Mutating a minibinder against a Legionellaceae dehydrogenase

The starting design is a helical minibinder of 68 residues, set against a Legionellaceae dehydrogenase, or possibly one domain of it. The complexes are computer models, and every binding outcome is a prediction drawn from them.

Target sequence: MILNITAEQFPDLTLNAIKSCQNIYQSIDFNFGEDADIAINKTSLEKFINQFKSIHSTHDKPIEGIITLGKMKNVSSDTIKLLLTTEDFVQMLDQKSFLKLIVTSNEIANFVLDNPKLRAKLDGIEPLVDAQKFENSCTARAIMKILLERGFIEPSSYTPGKELEIYKDIWLEPGKVASPEKIASYFCKYNLNVIGVEIRELSKSVRNKYSKDMVITSLYSLFKKEVPIRKKMTLTTLSEADFPEGITSLIIIKAGVLHTLLGKKRHGQFEVTDPWFGDKKIYSGFMDFLEKERKNLGVFFEISQGSQEIFRP

Starting binder: DDEEDLEELFDKLREAGFSLKEASIVMMVAEKNIEKGRELFKKLKGMSEEEREEFLRELYQKLREDQQ

Backbone model:
């Protein structure tokens, strides 16, 4: 059933109007499950947005309804696309809500990437250069930096929009953590191989407990299945030479979560970038990094050319 | 059991709407001292999302430096 917010309802609005808008917002059938769009048409949604705009302009702070839209789980992609084509609605979205809407589905991510106005809005979000823009896009941000430094993309392409392109190609599901298999497949586009090098093993009892109860523990088990582990090494068998020059992604197992750091060896130093906030830390070498971070490390990616020919003159 | 207490805290953080990033940083504290992790969770619940982001950025930098 379609619920319309009409202009006649505004004269009755008070501080309770925020609550009434939240109730009307919920009754626009964002909670109808698979067919949420059937109850909404463009005219009714435009009237709702115009009422939102009027309420927003008369209050000291943003309406919480905008924040609720950023958490829409049961709204169809067509409804989200309609909202994203409404200029006044987009202007009222805070940055975090906009980013959350983008990663709702493959369809929405592609819609934003293909829409010049929305792409420009996304690319304007760049206050911290190396910080990831989406909640779970740490690996995508790290990959984008690797592509830049290896010359596969121009500096002008080092943008949140490119991060989203990479992220949608590697995520397990829209908005979720990256898939190890898809990470490897992504690098294959550039004739690069990805091999995991295991630094630390979880005990059998810990793996069994976490695999039942935590998504990240399940992702760790999936990681070992989906990406070949060419080396099993301990900190006592690793050396400085085991990390070749260039950029290697590292995955840290912290209390059951996977998180990607970007490691780079240059001039005897080891620079580590953390995509969560874009911060960097310099270590005197790869082994210095391993010793200081040994409790947090599980695996790092060794990235190499897909085929290597040996010249024998 | 310490592992069960950590798992319970993680689930509560996620149920309260904390992102994976936010929850993970709290768990870095909780791994060393679960009661400090619980106190941090309570403190963060009282913050806006913007206040939370700034606080956790500074905390994460400190946690990384202190491991040196």
């Amino acid at each position: 059933m379609i619920l319309n917010i009409t202009a006649e309802q505004f004269p009755d609005l008070t501080l309770n109007a925020i609550k009434s808008c939240q109730n009307i917002y919920q009754s626009i059938d964002f909670n109808f499950g698979e067919d949420a769009d059937i109850a909404i048409n463009k005219t009714s949604l435009e009237k709702f947005i115009n009422q939102f705009k009027s309420i927003h302009s008369t209050h000291d702070k943003p309406i919480e309804g905008i924040i609720t839209l950023g958490k829409m789980k049961n709204v169809s992609s067509d409804t989200i696309k309609l909202l994203l084509t409404t200029e006044d609605f987009v202007q009222m979205l805070d940055q975090k809500s906009f980013l959350k809407l983008i990663v709702t589905s493959n369809e929405i991510a592609n819609f934003v990437l293909d829409n010049p106005k929305l792409r420009a809005k996304l690319d304007g979000i760049e206050p911290l250069v190396d910080a990831q823009k989406f909640e779970n896009s740490c690996t995508a941000r790290a990959i984008m930096k690797i592509l830049l430094e290896r010359g596969f993309i121009e500096p002008s392409s080092y943008t949140p929009g490119k991060e989203l392109e990479i992220y949608k190609d590697i995520w397990l599901e829209p908005g979720k953590v990256a898939s190890p298999e898809k990470i490897a497949s992504y690098f294959c586009k550039y004739n690069l191989n990805v091999i995991g090098v295991e630094i630390r093993e979880l005990s059998k009892s810990v793996r069994n407990k976490y695999s039942k109860d935590m998504v990240i523990t399940s992702l760790y088990s999936l990681f070992k299945k989906e990406v070949p582990i060419r080396k099993k090494m301990t900190l006592t068998t690793l050396s400085e030479a085991d990390f070749p020059e260039g950029i290697t992604s590292l995955i840290i197992i912290k209390a059951g979560v996977l998180h990607t750091l970007l490691g780079k060896k240059r001039h005897g130093q080891f620079e580590v970038t953390d995509p969560w906030f874009g911060d960097k830390k310099i270590y005197s070498g790869f082994m210095d990094f391993l010793e200081k971070e040994r409790k947090n490390l599980g695996v790092f990616f060794e990235i190499s050319q897909g085929s290597q020919e040996i010249f024998r003159p | 059991d310490d592992e069960e207490d950590l798992e319970e805290l993680f689930d509560k953080l996620r149920e309260a709407g904390f992102s994976l990033k936010e929850a993970s940083i709290v768990m870095m504290v909780a791994e060393k001292n679960i009661e400090k992790g619980r106190e941090l969770f309570k403190k963060l619940k009282g913050m806006s999302e913007e206040e939370r982001e700034e606080f956790l950025r500074e905390l994460y930098q400190k946690l990384r430096e202190d491991q040196q």

Residues numbered up to 68 belong to the binder, and all higher numbers to the target. Binder helix 2 lays Lys21, Ser24 and Ile25 against target loops bearing Val257, Trp276 and Phe277. Helix 4 runs from Lys96 past Phe277 and Asp274 to Glu293, while helix 1 reaches Val257 and Glu135. Each step is compared with the baseline, the best design so far, which at first is the starting design.

Step 1. Q: Leu56, in helix 4, only grazes target Phe277. What is the predicted verdict on Leu56→Phe?

A: Detrimental, so the baseline stays. The model cannot place the variant confidently on the target. A larger, rigid ring may crowd its own neighbours, though so faint an original contact explains little.

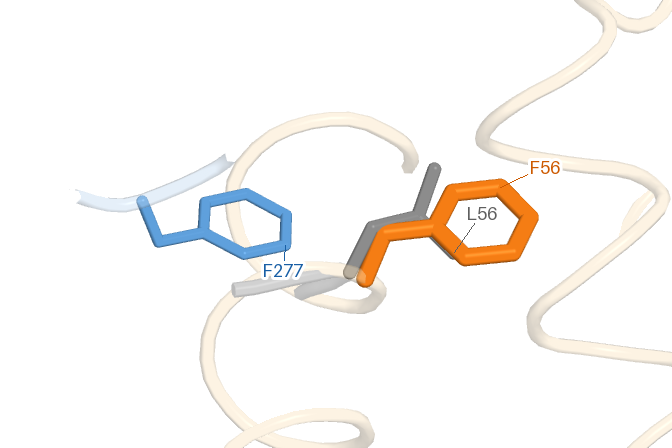
Leu56→Phe beside target Phe277, with the old side chain gray, the new one orange and target residues blue. The close-ups each come from a single predicted structure, whose polar contacts are dashed; the text follows the consensus of the predictions, so the two can differ.

Step 2. Q: Arg64, in helix 4, forms a salt bridge with target Glu293. What does Arg64→Lys do to the computed strength of the complex?

A: It weakens it, and the mutation is dropped. No dependable pose emerges, although the positive charge is preserved. Arginine's longer reach and broad, hydrogen-bonding guanidinium group probably matter here.

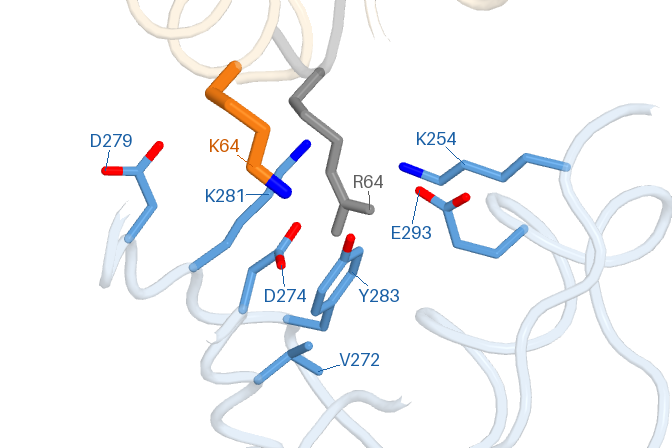
Arg64→Lys among target residues including Asp274, Asp279 and Glu293.

Step 3. Q: Glu3 and Glu4, in helix 1, have no lasting target contact, while Arg64 pairs with Glu293. Is Glu3→Arg + Glu4→Phe + Arg64→Leu bad news for binding?

A: Yes, predicted binding suffers, and the baseline is unchanged. The variant's placement is uncertain. Leucine cannot form the salt bridge, which fits step 2, but the helix 1 mutations may share the blame.

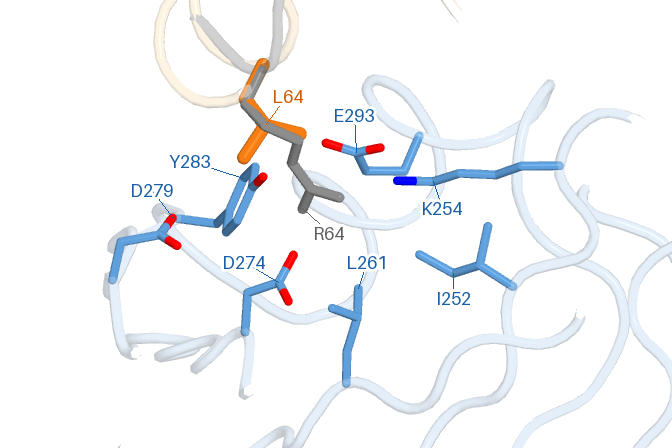
Arg64→Leu, overlaid on the earlier design's pose, near target Asp274, Asp279 and Glu293.

Step 4. Q: Glu3 and Glu7 make no regular contact with the target, and Ser24, in helix 2, rests against Val257 and Trp276. Does Glu3→Trp + Glu7→Arg + Ser24→Phe raise, lower or preserve modelled binding?

A: It lowers it, and the set is discarded. The model finds no convincing arrangement. Phenylalanine may be too bulky for the space serine occupies, although this step does not isolate it.

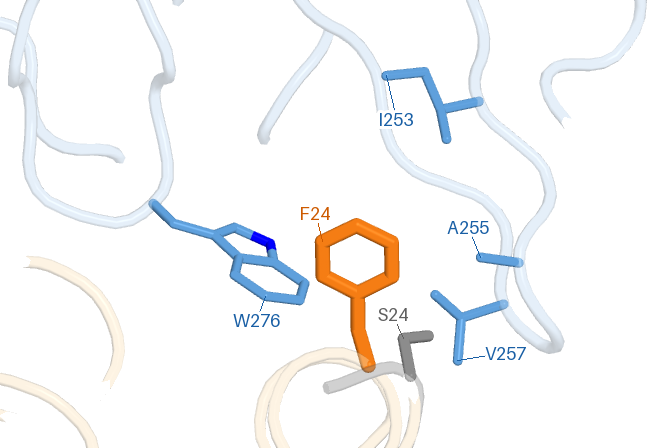
Ser24→Phe with target Ile253, Ala255, Val257 and Trp276.

Step 5. Q: Arg14, in helix 1, makes a salt bridge with Glu135 on a target loop. Would you expect Arg14→Phe to improve or spoil binding?

A: The prediction is that it spoils it, so Arg14 stays. The variant has no reliable pose. An uncharged ring offers the carboxylate no comparable partner, which likely costs helix 1 an anchor.

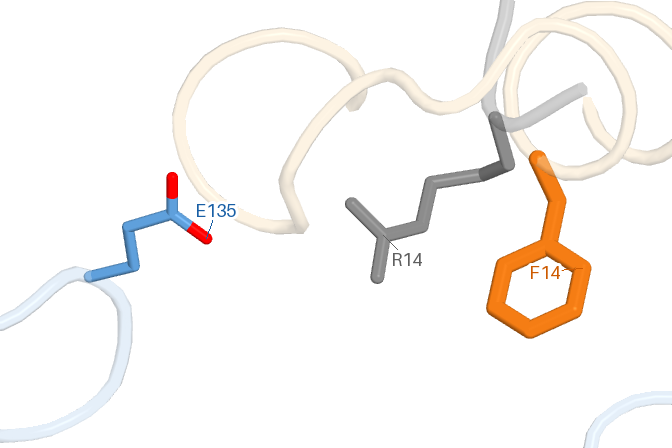
Arg14→Phe beside target Glu135.

Step 6. Q: Lys21, in helix 2, lies against target Trp276 and Phe277. True or false: Lys21→Phe makes the design a weaker predicted binder.

A: True, it becomes weaker, and the baseline holds. The complex is not modelled with confidence. Aromatic neighbours need not favor another ring: lysine can drape its flexible chain across them while keeping its charged tip free for polar partners.

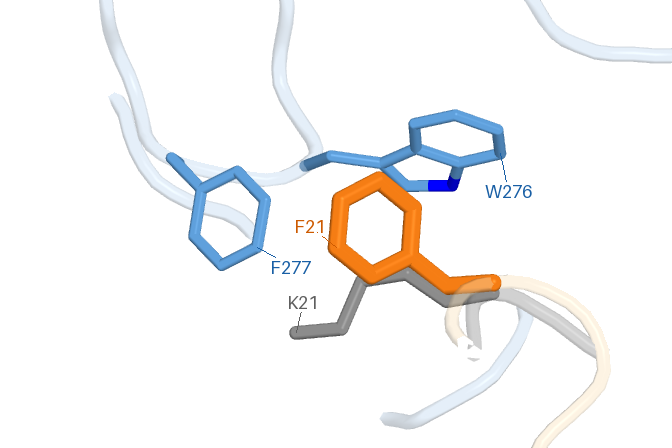
Lys21→Phe, overlaid on the earlier design's pose, with target Trp276 and Phe277.

Step 7. Q: Glu3 has no steady partner on the target, while Glu53 and Arg57, in helix 4, both touch Phe277. What is the computed verdict on Glu3→Arg + Glu53→Asn + Arg57→Asp?

A: Detrimental, and none is kept. No trustworthy pose results. Shorter side chains at 53 and 57 may leave Phe277 uncovered, and Asp57 would bring negative charge near target Asp279, but the effects cannot be separated.

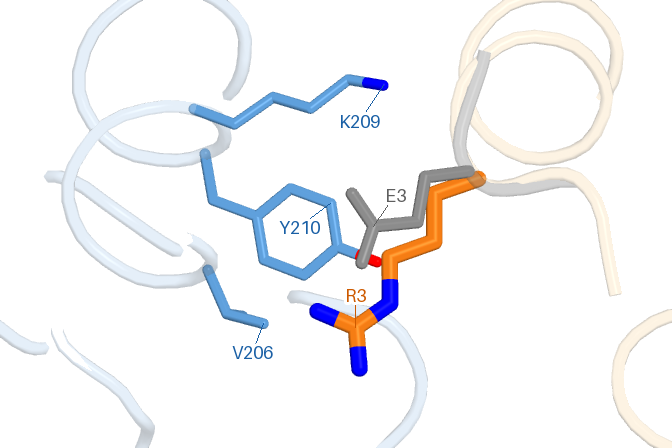
Glu3→Arg, overlaid on the earlier design's pose, with target Val206, Lys209 and Tyr210.

Step 8. Q: Ser19, in the loop before helix 2, touches target Glu135, and Leu20 hydrogen-bonds to that residue through its backbone. Gln61, in helix 4, just brushes Asp279. What does Ser19→Leu + Leu20→Lys + Gln61→Lys do to the predicted strength of the complex?

A: It strengthens it greatly, and this becomes the baseline. Leu19 lies against both Lys96 and Glu135. Lys20 keeps the backbone bond, leans on Glu135 and hydrogen-bonds to Asn136 and the backbone of Leu258, while Lys61 has no steady contact. Elsewhere, Lys21 gains a hydrogen bond to the Trp276 backbone, Ile25 loses touch with Trp276, and Glu49 comes near the like-charged Asp94. A closer fit around Glu135 is a plausible cause, but no single mutation can claim the gain.

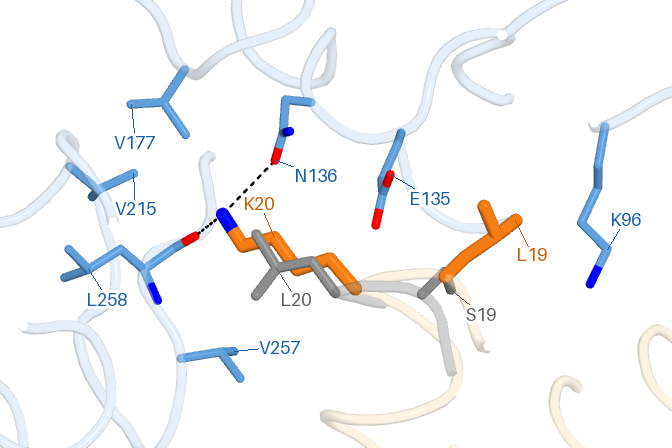
Leu20→Lys and Ser19→Leu with target residues including Lys96, Glu135, Asn136 and Leu258.

Step 9. Q: Lys20 now engages target Glu135, Asn136 and Leu258. Is Lys20→Gln bad news for binding?

A: No, good news: predicted binding rises, and Gln20 joins the baseline. It retains the backbone bond and packing with Glu135 but gives up the bonds to Asn136 and Leu258. Meanwhile Phe10 meets Ser211, Ile25 regains Trp276 and Met27 reaches Tyr210. The local contacts do not explain the gain; perhaps a neutral polar side chain lets the whole binder seat better.

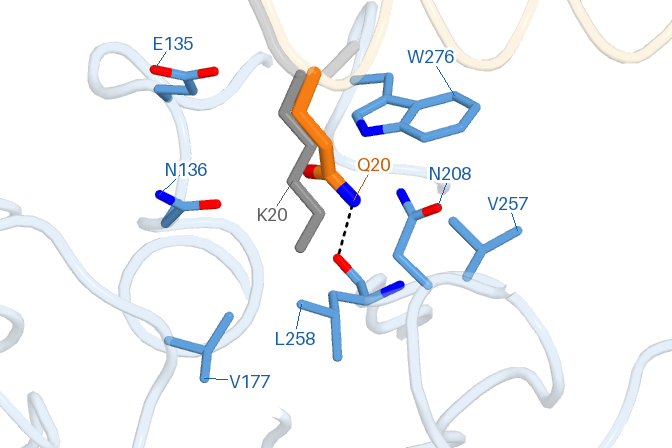
Lys20→Gln with target residues including Glu135, Asn136 and Leu258.

Step 10. Q: Met27, in helix 2, sits against target Tyr210. Does Met27→Lys raise, lower or preserve computed binding?

A: It lowers it sharply, so Met27 remains. The model no longer settles on a pose. Methionine offers the ring a pliable nonpolar surface, whereas lysine probably brings a charge into a spot that cannot accommodate one.

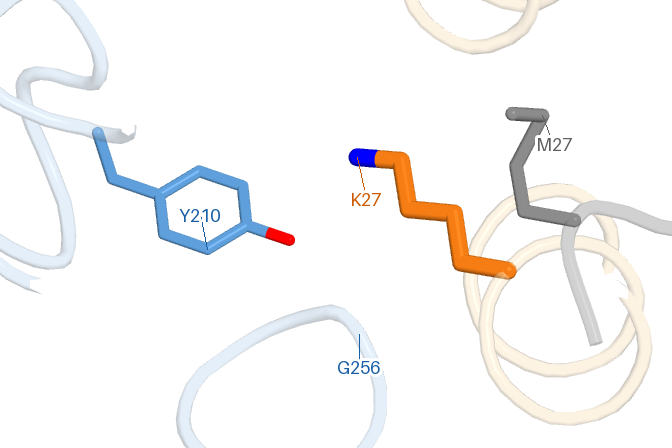
Met27→Lys beside target Tyr210 and Gly256.

Step 11. Q: Asp11, in helix 1, forms a salt bridge with target Lys212. Lys21 lies on Trp276 and Phe277 and bonds to the Trp276 backbone. Tyr60, in helix 4, touches both rings and hydrogen-bonds to Asp274. Would you expect Asp11→Thr + Lys21→His + Tyr60→Arg to improve or spoil binding?

A: It is predicted to spoil it badly, and the baseline stands. No credible placement is found. The set removes a charge pair and replaces residues that combine packing with hydrogen bonding, so any of these changes could be responsible.

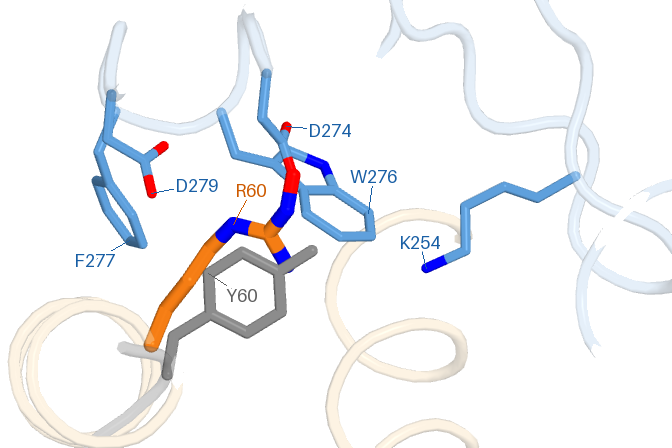
Tyr60→Arg with target residues including Asp274, Trp276 and Phe277.

Step 12. Q: Arg57 lies against target Phe277. True or false: Arg57→Leu weakens modelled binding.

A: True, and by a large margin, so Arg57 is retained. The pose becomes uncertain. Nonpolar bulk alone seems insufficient: arginine offers length and a positive charge suited to an aromatic face and nearby Asp279, both also missing from the aspartate in step 7.

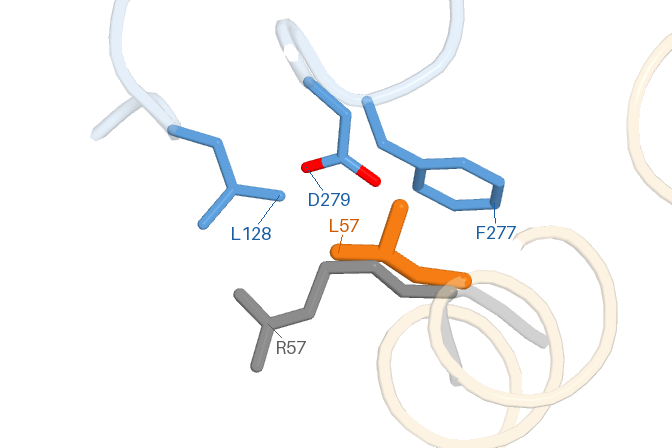
Arg57→Leu, overlaid on the earlier design's pose, with target Leu128, Phe277 and Asp279.

Step 13. Q: Arg52, in helix 4, sits close to target Lys96, another positive charge. What is the predicted verdict on Arg52→Ala?

A: Strongly detrimental, and Arg52 stays. Ala52 has no persistent target contact, and binder Glu31 loses its packing against Tyr210. Relieving a repulsion would be expected to help, so the local contacts do not account for this. Arg52 may support the binder's own structure.

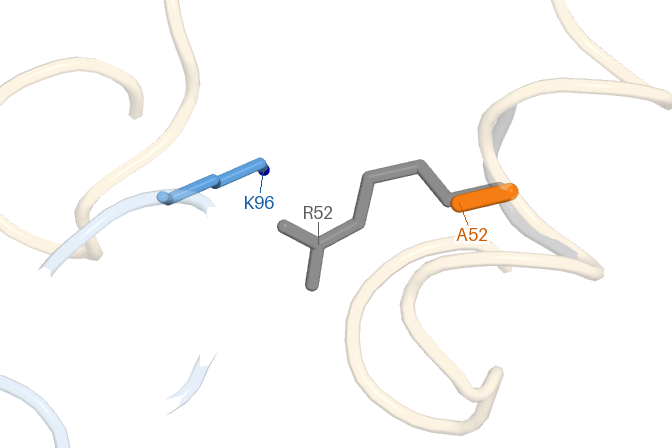
Arg52→Ala beside target Lys96.

Step 14. Q: Gln20 touches target Glu135 and bonds to it through the backbone. What does Gln20→Leu, which restores the starting residue, do to the computed strength of the complex?

A: It weakens it greatly, so the baseline keeps Gln20. Leucine preserves both interactions and even adds contact with Val257. It probably suits the polar surroundings of Glu135 and Asn136 poorly, since its side chain cannot hydrogen-bond as those of lysine and glutamine can.

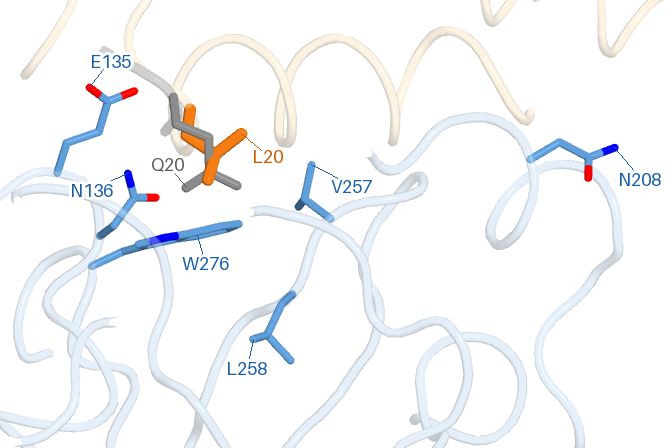
Gln20→Leu with target residues including Glu135, Asn136 and Val257.

Step 15. Q: In the baseline, Ser24 rests on target Trp276. Is Ser24→Ala bad news for binding?

A: No, predicted binding rises, and Ala24 is carried forward. It nestles against Gly256, Val257 and Trp276. Gln20 gains a hydrogen bond to Asn136, while Ile25 slips off Trp276. Alanine likely suits a tight, nonpolar spot without burying a hydroxyl, and it also favors helix formation.

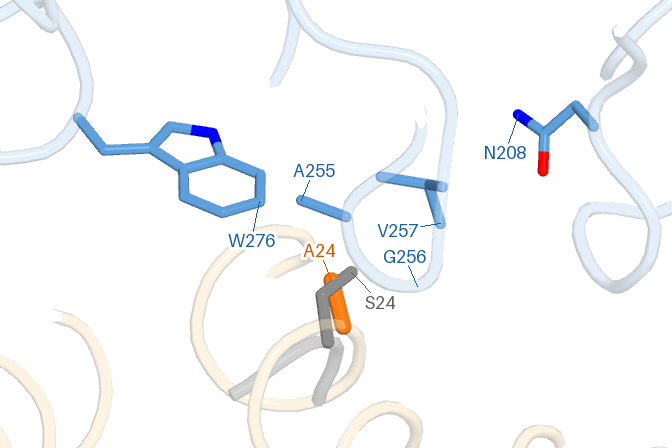
Ser24→Ala with target residues including Gly256, Val257 and Trp276.

Step 16. Q: Gln20 bonds to target Glu135 and Asn136, Ala24 fits against Gly256, Val257 and Trp276, and the terminal Gln68 touches Lys292. Does Gln20→Thr + Ala24→Gln + Gln68→Leu raise, lower or preserve modelled binding?

A: It lowers it steeply, and the set is dropped. The model gives no secure pose. Gln24 may overfill its space, as suspected for phenylalanine in step 4, and Thr20 may fall short of Asn136, but neither is tested alone.

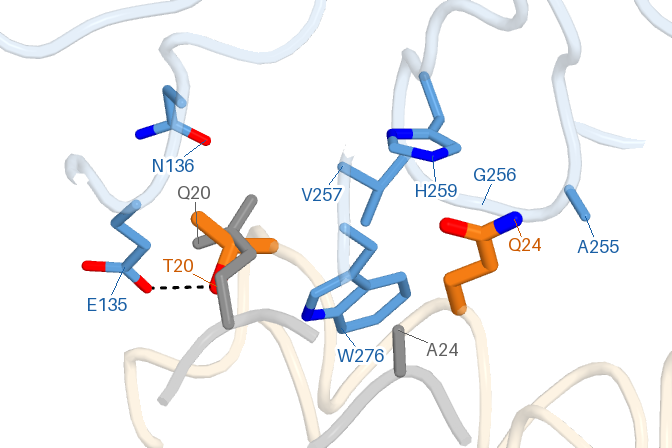
Ala24→Gln and Gln20→Thr with target residues including Glu135, Asn136, Val257 and Trp276.

The best design comes from step 15 and differs from the start by Ser19→Leu + Leu20→Gln + Ser24→Ala + Gln61→Lys. Its predicted binding is far better than the starting design's, and its interface is modelled with confidence.

Final binder: DDEEDLEELFDKLREAGFLQKEAAIVMMVAEKNIEKGRELFKKLKGMSEEEREEFLRELYKKLREDQQ

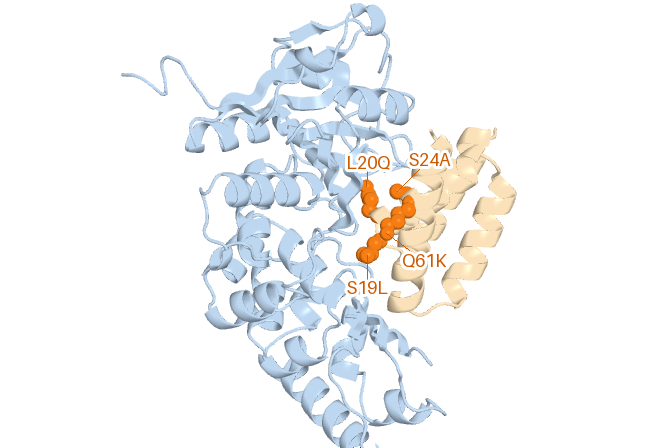
The whole final complex, with the target pale blue, the binder pale orange and side chains that differ from the start as orange spheres.

What does this target want? The predictions favor a binder that surrounds target Trp276 and Phe277 with flexible Lys21, long, positive Arg57 and aromatic, hydrogen-bonding Tyr60, although Tyr60 is never tested alone. They favor a small nonpolar residue at 24, a neutral polar glutamine at 20 beside Glu135 and Asn136, and nonpolar methionine at 27 against Tyr210. Arginines suit the acidic edges: in the final model, Arg14 pairs with Glu135, Arg57 with Asp279, and Arg64 with Asp274 and Glu293. Leu19 against Lys96 and Glu135, and Lys61 against Asp279, belong to the favored design, with their separate contributions unknown.

The predictions argue against phenylalanine at 14, 21 or 56, leucine at 20 or 57, lysine at 27 or 64, and probably anything bulky at 24. They also favor keeping Arg52, despite its apparently awkward charge.